User: The target is a fibronectin type-III domain of human neural cell adhesion molecule L1.

Target sequence: AIPELEGIEILNSSAVLVKWRPVDLAQVKGHLRGYNVTYWREGSQRKHSKRHIHKDHVVVPANTTSVILSGLRPYSSYHLEVQAFNGRGSGPASEFTFSTPEG

Starting nanobody, numbered sequentially along the chain: QVQLVETGGGSVQAGDSLTLSCAASERISSLERVGWYRQVPGKEREPVAALEIASGDTNYADSVEGRFTISRDNAKNTMYLRMSSLKPEDTAVYYCAALKRETPYYSRFYWGQGTQVTVSS

Backbone model:
């Protein structure tokens, strides 16, 4: 089950509120444990990118379907993934980009 | 919701050419970016080619530069990946992707189901 995004709200140049619809529990195999929110700045890896992109993660419990991402760089583009997880691992992710305004 | 359907995958020999197609449920001209990704089992999905719709700019992974070409046909709502000089290392599941602007503040990725490309030596 893929968590469907309800929206991304720009709080300021360094923070956004991400909201998603809870996954359909009938489609979750096992016990839903929570959601994993992964994000990283687009173009943040070095030019000769033989190494993986550094990604930031936030984990929230199953009864939570929103999160504030803070400490973001102003005037920057970010990749965002939201996925549910259970005891066996993570489900498929919904994927987005967003941009922060200037400071 | 954007639906994307890939066709054209298959098995070929090293040095052959193959063209993948991706039909979109919306006008490609209304999208922000279209592209192709590929995934080998056990590895992360990696970008192969991308086309920025507004600018027409293309971007290719180093490993395919000069061999692969992304293009589109707006009338058919279809994008293409023309792959030439194929190598066994190009063996992967190829995914069509579209980035659609949802609000002034964010865009969403939409993905096809994938099509297998197998290149034998």
């Amino acid at each position: 089950a893929i968590p469907e995004l309800e929206g991304i709200e720009i709080l300021n140049s360094s923070a956004v509120l991400v909201k998603w619809r809870p996954v359909d529990l009938a489609q979750v195999k096992g016990h839903l444990r929570g959601y994993n929110v992964t994000y990283w700045r687009e173009g943040s890896q070095r030019k000769h990118s033989k190494r993986h992109i550094h990604k930031d993660h936030v984990v929230v419990p199953a009864n939570t379907t929103s999160v504030i991402l803070s400490g973001l760089r102003p005037y920057s583009s970010y990749h965002l993934e939201v996925q549910a997880f259970n005891g066996r691992g993570s489900g498929p992710a919904s994927e987005f980009t967003f941009s922060t305004p200037e400071g | 919701q954007v639906q994307l359907v890939e066709t054209g995958g298959g098995s070929v020999q090293a040095g052959d050419s193959l063209t993948l197609s991706c039909a979109a449920s919306e006008r490609i001209s209304s999208l922000e970016r279209v592209g192709w990704y590929r995934q080998v089992p056990g590895k992360e999905r990696e970008p192969v080619a991308a086309l920025e719709i507004a600018s027409g700019d293309t971007n290719y992974a180093d490993s395919v530069e000069g061999r692969f070409t992304i293009s589109r046909d707006n009338a058919k709502n279809t994008m293409y990946l023309r792959m030439s000089s194929l190598k066994p290392e190009d063996t992967a599941v190829y995914y069509c992707a579209a980035l659609k602007r949802e609000t002034p503040y964010y865009s969403r990725f939409y993905w096809g189901q994938g099509t297998q490309v197998t290149v034998s030596s």

Advisor: All structures and binding outcomes here are computed predictions, with no experiments behind them.

User: The first candidate is S107R, in the binder's CDR3 loop, where Ser107 makes a backbone-to-backbone hydrogen bond with target Thr97. Does the mutation hurt binding?

Advisor: Yes, predicted binding falls sharply, and no reliable bound arrangement emerges. Arginine has the same backbone groups, so that bond alone doesn't explain the loss. The starting design remains the parent sequence.

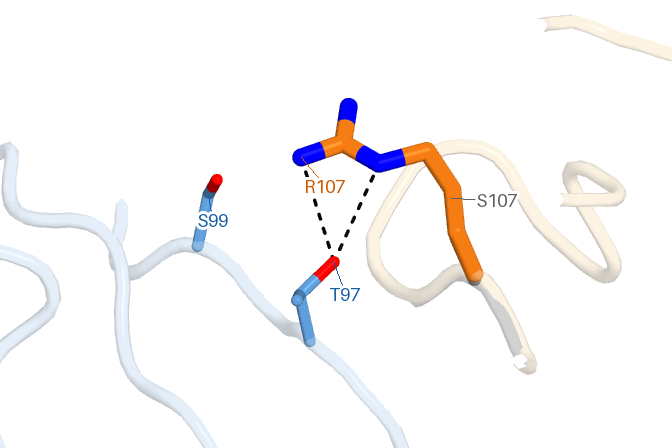
S107R near target Thr97 and Ser99, with the old side chain gray, the new one orange and target residues blue. Dashes in these pictures mark polar contacts in a single prediction; the description keeps to bonds found in a majority of the models.

User: Binder Tyr105 rests against target Ile10, while binder Arg108 forms a salt bridge with target Glu4 and touches Phe96. What verdict would you give Y105R with R108K?

Advisor: Favourable; predicted binding goes up, and this becomes the parent sequence. Both new residues keep their predecessors' contacts, with lysine preserving the positive charge, although binder Tyr106 loses touch with target Phe98. The contacts don't explain the gain, and neither mutation can be credited alone.

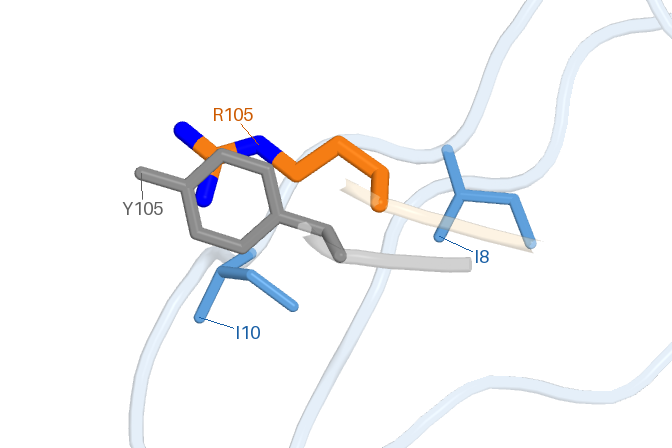
Y105R beside target Ile8 and Ile10.

User: Binder Lys108 now pairs with target Glu4 and lies against Phe96. How does K108D stack up against the parent sequence?

Advisor: Far behind it in predicted binding, with no dependable placement on the target. Aspartate is shorter and negative, so it probably turns the attraction to target Glu4 into repulsion.

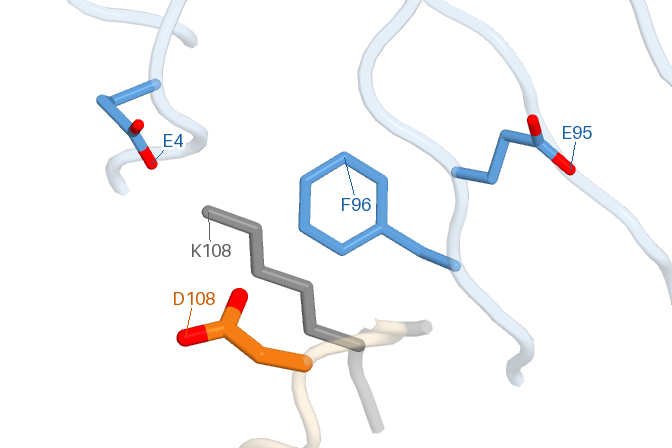
K108D with target Glu4, Glu95 and Phe96.

User: Binder Tyr106 nestles against target Leu5, Gly7, Ile8 and Phe96. Does Y106S, together with K108G at the salt bridge to target Glu4, strengthen or weaken the complex?

Advisor: It weakens the modelled complex greatly, leaving its geometry uncertain. Losing both a broad aromatic surface and a charge pair is a likely cause, and glycine may also loosen the loop.

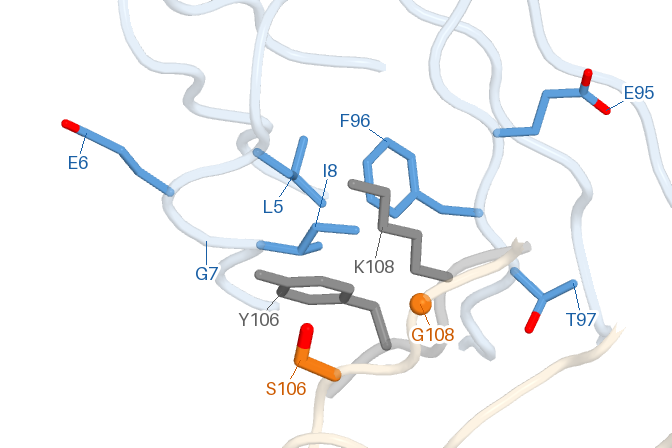
Y106S and K108G among target Leu5 to Ile8 and Glu95 to Thr97.

User: Binder Arg105 touches target Ile10. Binder Phe109 contacts target His79, Glu95, Phe96 and Thr97, and its backbone bonds to that of Glu95. Does R105W with F109L hurt binding?

Advisor: Yes, it is predicted to hurt badly, and the binder has no convincing position. Leucine may cover this patch less well than a flat ring, but the bulky tryptophan at 105 could also contribute.

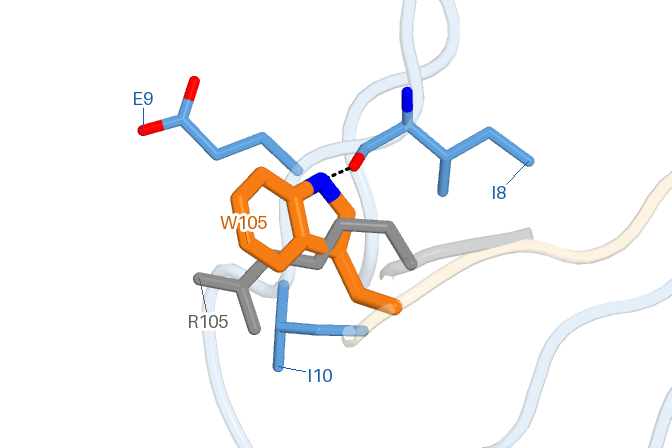
R105W near target Ile8, Glu9 and Ile10.

User: Binder Leu99, also in CDR3, touches target Thr97, as the binder's Phe109 does. What is your verdict on L99H with F109H?

Advisor: Unfavourable; computed binding drops steeply, and no trustworthy complex emerges. Two hydrophobic side chains become more polar, which may spoil the packing around target Thr97 even though histidine has a ring.

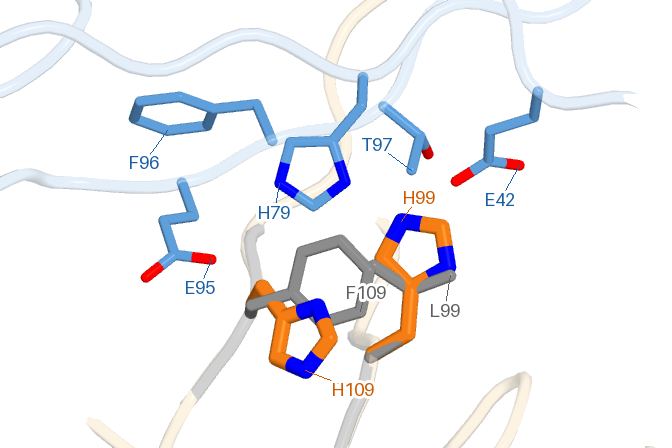
L99H and F109H with target His79, Glu95, Phe96 and Thr97.

User: How does L99S with F109L, changing those same two neighbours of target Thr97, compare with the parent sequence?

Advisor: It falls far behind in the prediction, with no clear binding mode. Both side chains shrink, possibly leaving the interface underfilled. Leucine at 109 has now appeared in two poor candidates, though never alone.

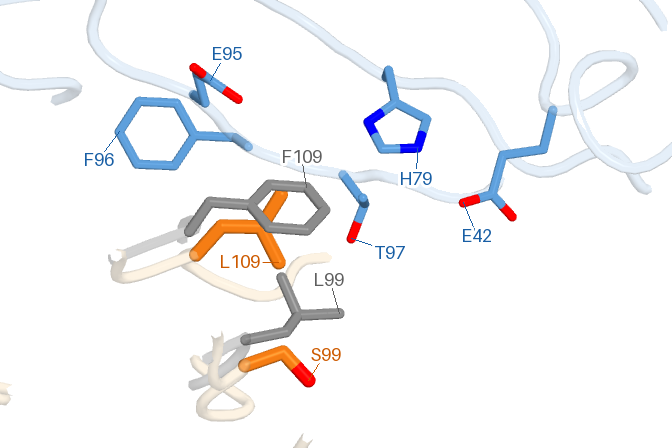
L99S and F109L near target His79 and Glu95 to Thr97.

User: Binder Asn59, in CDR2, has no lasting target contact, while Phe109 covers the patch around target Phe96. Does N59S with F109T strengthen or weaken the complex?

Advisor: It is expected to weaken it severely, and the binder cannot be placed with confidence. Trading a large interface ring for small, polar threonine is the likelier cause, although N59S isn't tested separately.

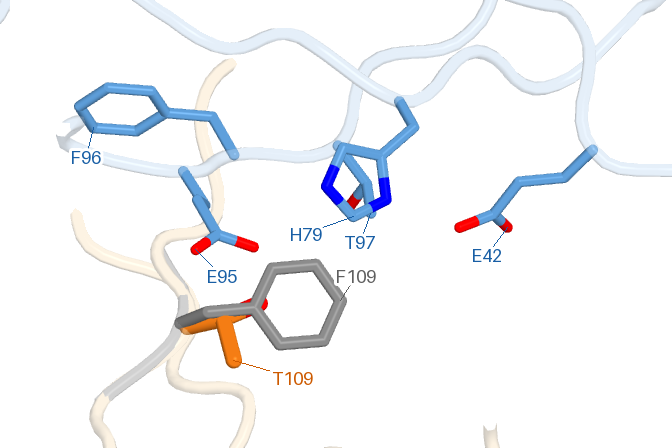
F109T with target Glu42, His79 and Glu95 to Thr97.

User: Binder Ser107 and Phe109 bond to the backbone of target Thr97 and Glu95, respectively. Does S107W with F109D hurt binding?

Advisor: Yes, predicted binding is far worse, without a credible docked structure. Aspartate would bring negative charge near target Glu95 while removing the ring, and tryptophan may disturb the loop at 107.

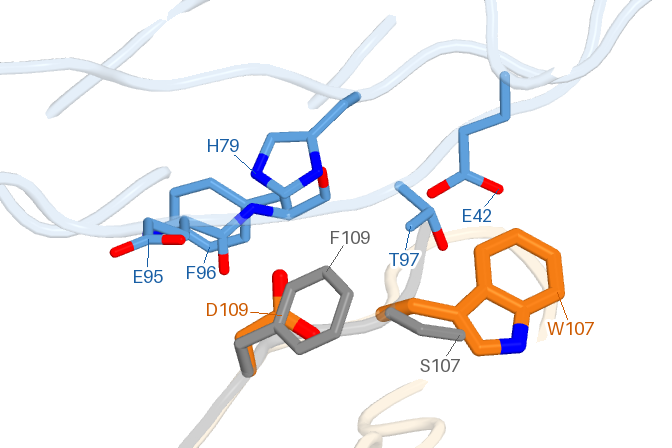
S107W and F109D near target His79, Glu95, Phe96 and Thr97.

User: Binder Leu99 and Ser107 both meet target Thr97, through packing and a backbone bond. What verdict does L99M with S107T get?

Advisor: Unfavourable; modelled binding goes far down, and the contacts are unresolved. Both mutations are chemically mild, so the fit around target Thr97 may be sensitive to shape.

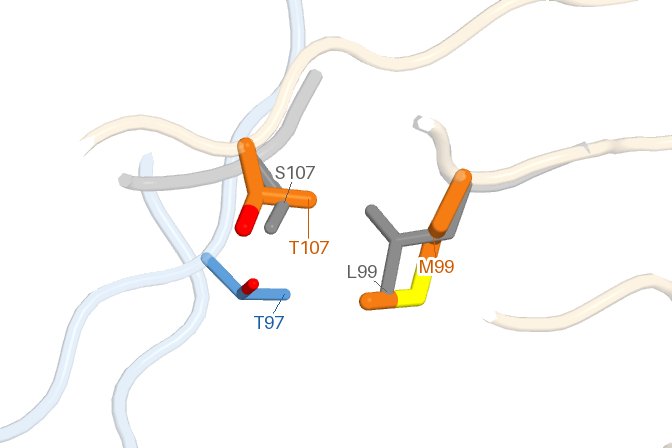
L99M and S107T around target Thr97.

User: S107V with F109R again changes the residues bonded to target Thr97 and Glu95. Where does this candidate stand against the parent sequence?

Advisor: Far behind on predicted binding, with no settled arrangement. Arginine might seem suited to nearby target Glu95, but it may not replace the ring's packing, or losing the binder's Ser107 may outweigh any benefit.

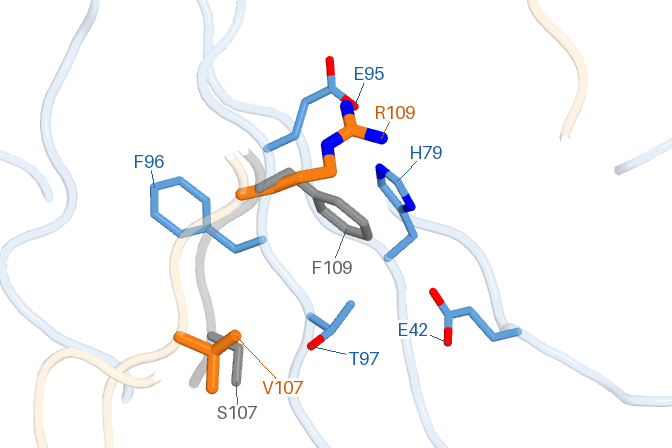
S107V and F109R with target Glu42, His79 and Glu95 to Thr97.

User: Binder Glu102, in CDR3, makes no consistent target contact, while Phe109 lies against target His79 and Glu95 to Thr97. Does E102V with F109W strengthen or weaken the complex?

Advisor: It strengthens the predicted complex, and both mutations join the parent sequence. Binder Trp109 keeps the backbone bond to target Glu95, contacts His79, Glu95 and Phe96, and adds a hydrogen bond to Thr97. Binder Tyr106 also regains target Phe98. Tryptophan plausibly helps by combining a broad ring with a hydrogen-bond donor, though E102V may contribute.

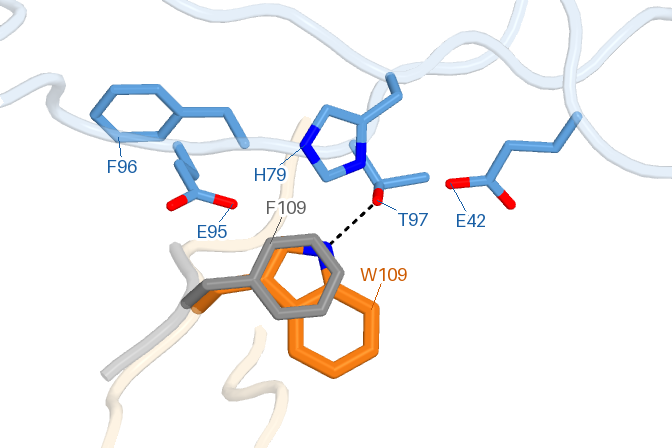
F109W beside target His79, Glu95, Phe96 and Thr97.

User: Does S107A, trimming the serine whose backbone bonds to target Thr97, hurt binding?

Advisor: Yes, the predicted loss is large, and no reliable complex remains. Alanine removes only the hydroxyl, so crowding cannot explain every result here. Serine may help hold the loop's shape, though the contacts don't show this.

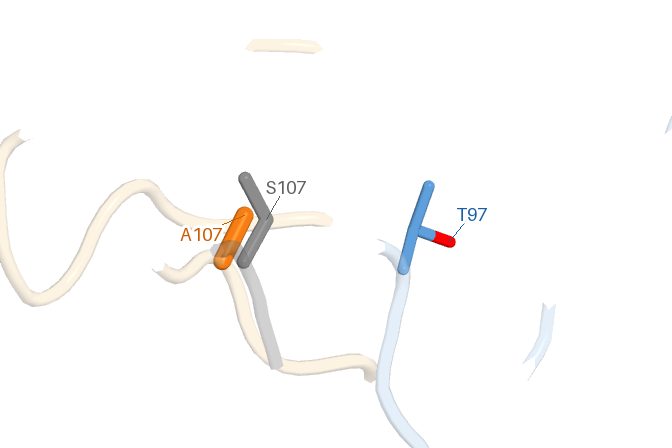
S107A next to target Thr97.

User: What is your verdict on S107T with K108F, where the binder's serine bonds to target Thr97 and its lysine meets target Glu4 and Phe96?

Advisor: Unfavourable; computed binding falls heavily, leaving the binder's position unclear. Phenylalanine cannot form the salt bridge, and replacing the serine is probably costly too.

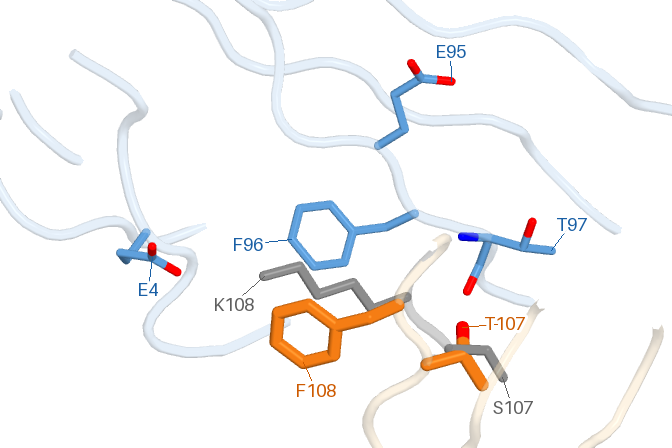
S107T and K108F with target Glu4 and Glu95 to Thr97.

User: Binder Glu32, in CDR1, has no persistent contact with the target. How does E32K stack up against the parent sequence?

Advisor: Behind it in predicted binding, though less drastically than the previous candidate. Lys32 finds no steady partner on the target either, so direct contacts don't account for the decline.

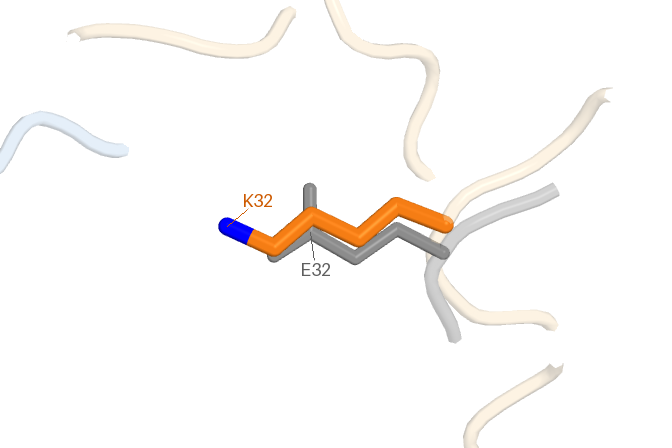
E32K on the binder, with no target residue close enough to draw.

User: Binder Arg105 leans on target Ile10. Does R105V strengthen or weaken the complex?

Advisor: It strengthens the modelled complex and is carried into the parent sequence. Val105 touches both target Ile8 and Ile10, although binder Trp109 loses contact with target His79. A compact hydrophobic side chain probably suits those two isoleucines better than a long, charged one.

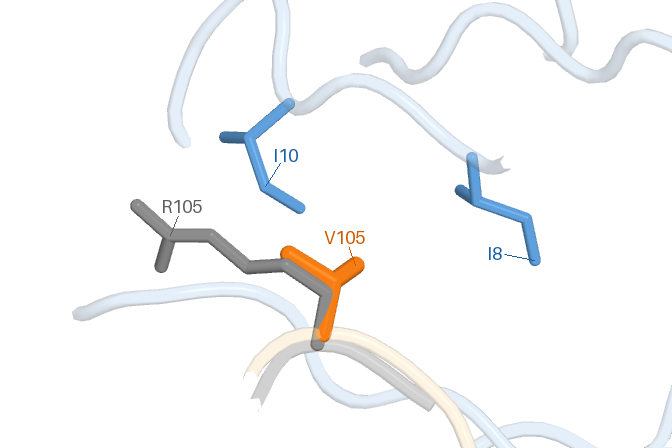
R105V beside target Ile8 and Ile10.

User: Binder Leu99 touches target Thr97, and binder Tyr106 sits among target Leu5, Gly7, Ile8, Phe96 and Phe98. Does L99F with Y106W hurt binding?

Advisor: Yes, predicted binding suffers greatly, with no well-defined bound structure. Both side chains grow, and either might overfill a site that already fits closely.

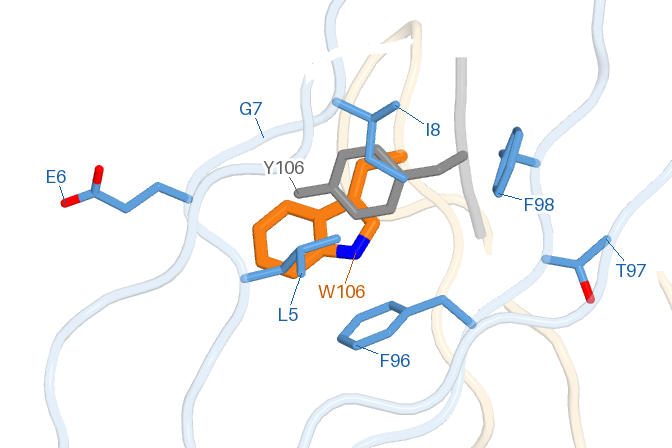
Y106W among target Leu5 to Ile8 and Phe96 to Phe98.

User: Binder Lys100, in CDR3, has no stable target contact. What verdict would you give K100R?

Advisor: Neutral; predicted binding is essentially flat, so the parent sequence stays. Arg100 also lacks a steady contact, though binder Trp109 touches target His79 again. Keeping the charge at a position with no target partner probably changes little.

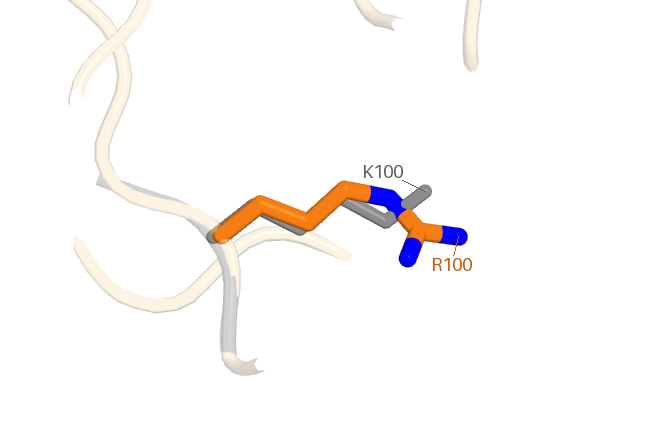
K100R on the binder, with no target residue close enough to draw.

User: Which design is best overall, and what does this target want from a binder?

Advisor: The best carries E102V, Y105V, R108K and F109W relative to the start. Its predicted binding is far better, and the modelled interface is moderately confident.

Its sequence: QVQLVETGGGSVQAGDSLTLSCAASERISSLERVGWYRQVPGKEREPVAALEIASGDTNYADSVEGRFTISRDNAKNTMYLRMSSLKPEDTAVYYCAALKRVTPVYSKWYWGQGTQVTVSS

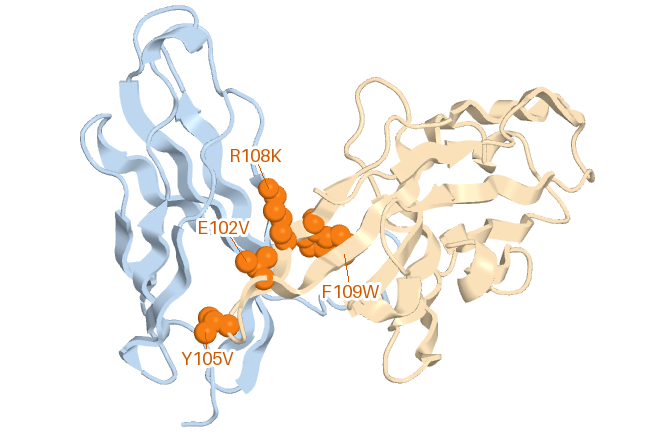
The whole final complex, with the target pale blue, the binder pale orange and side chains that differ from the start as orange spheres.

The predictions favour a CDR3 that runs along the target's strand, with backbone bonds from binder 107 to target Thr97 and from binder 109 to target Glu95. They favour compact, hydrophobic valine at 105 against target Ile8 and Ile10, tyrosine at 106 against the largely nonpolar patch around target Phe96, serine at 107, a positive side chain at 108 for target Glu4, and a large aromatic at 109.

Around that core, binder Leu99 touches target Thr97 and framework Trp111 touches target Glu95. The binder's Arg33 and Arg45 form salt bridges with target Glu42 and Glu95, respectively.

Single mutations argue against replacing binder Ser107, putting a negative charge at 108 or introducing Lys32. The predictions also disfavour replacing binder Leu99 or Tyr106, or putting smaller or charged residues at 109, though that evidence comes only from paired mutations.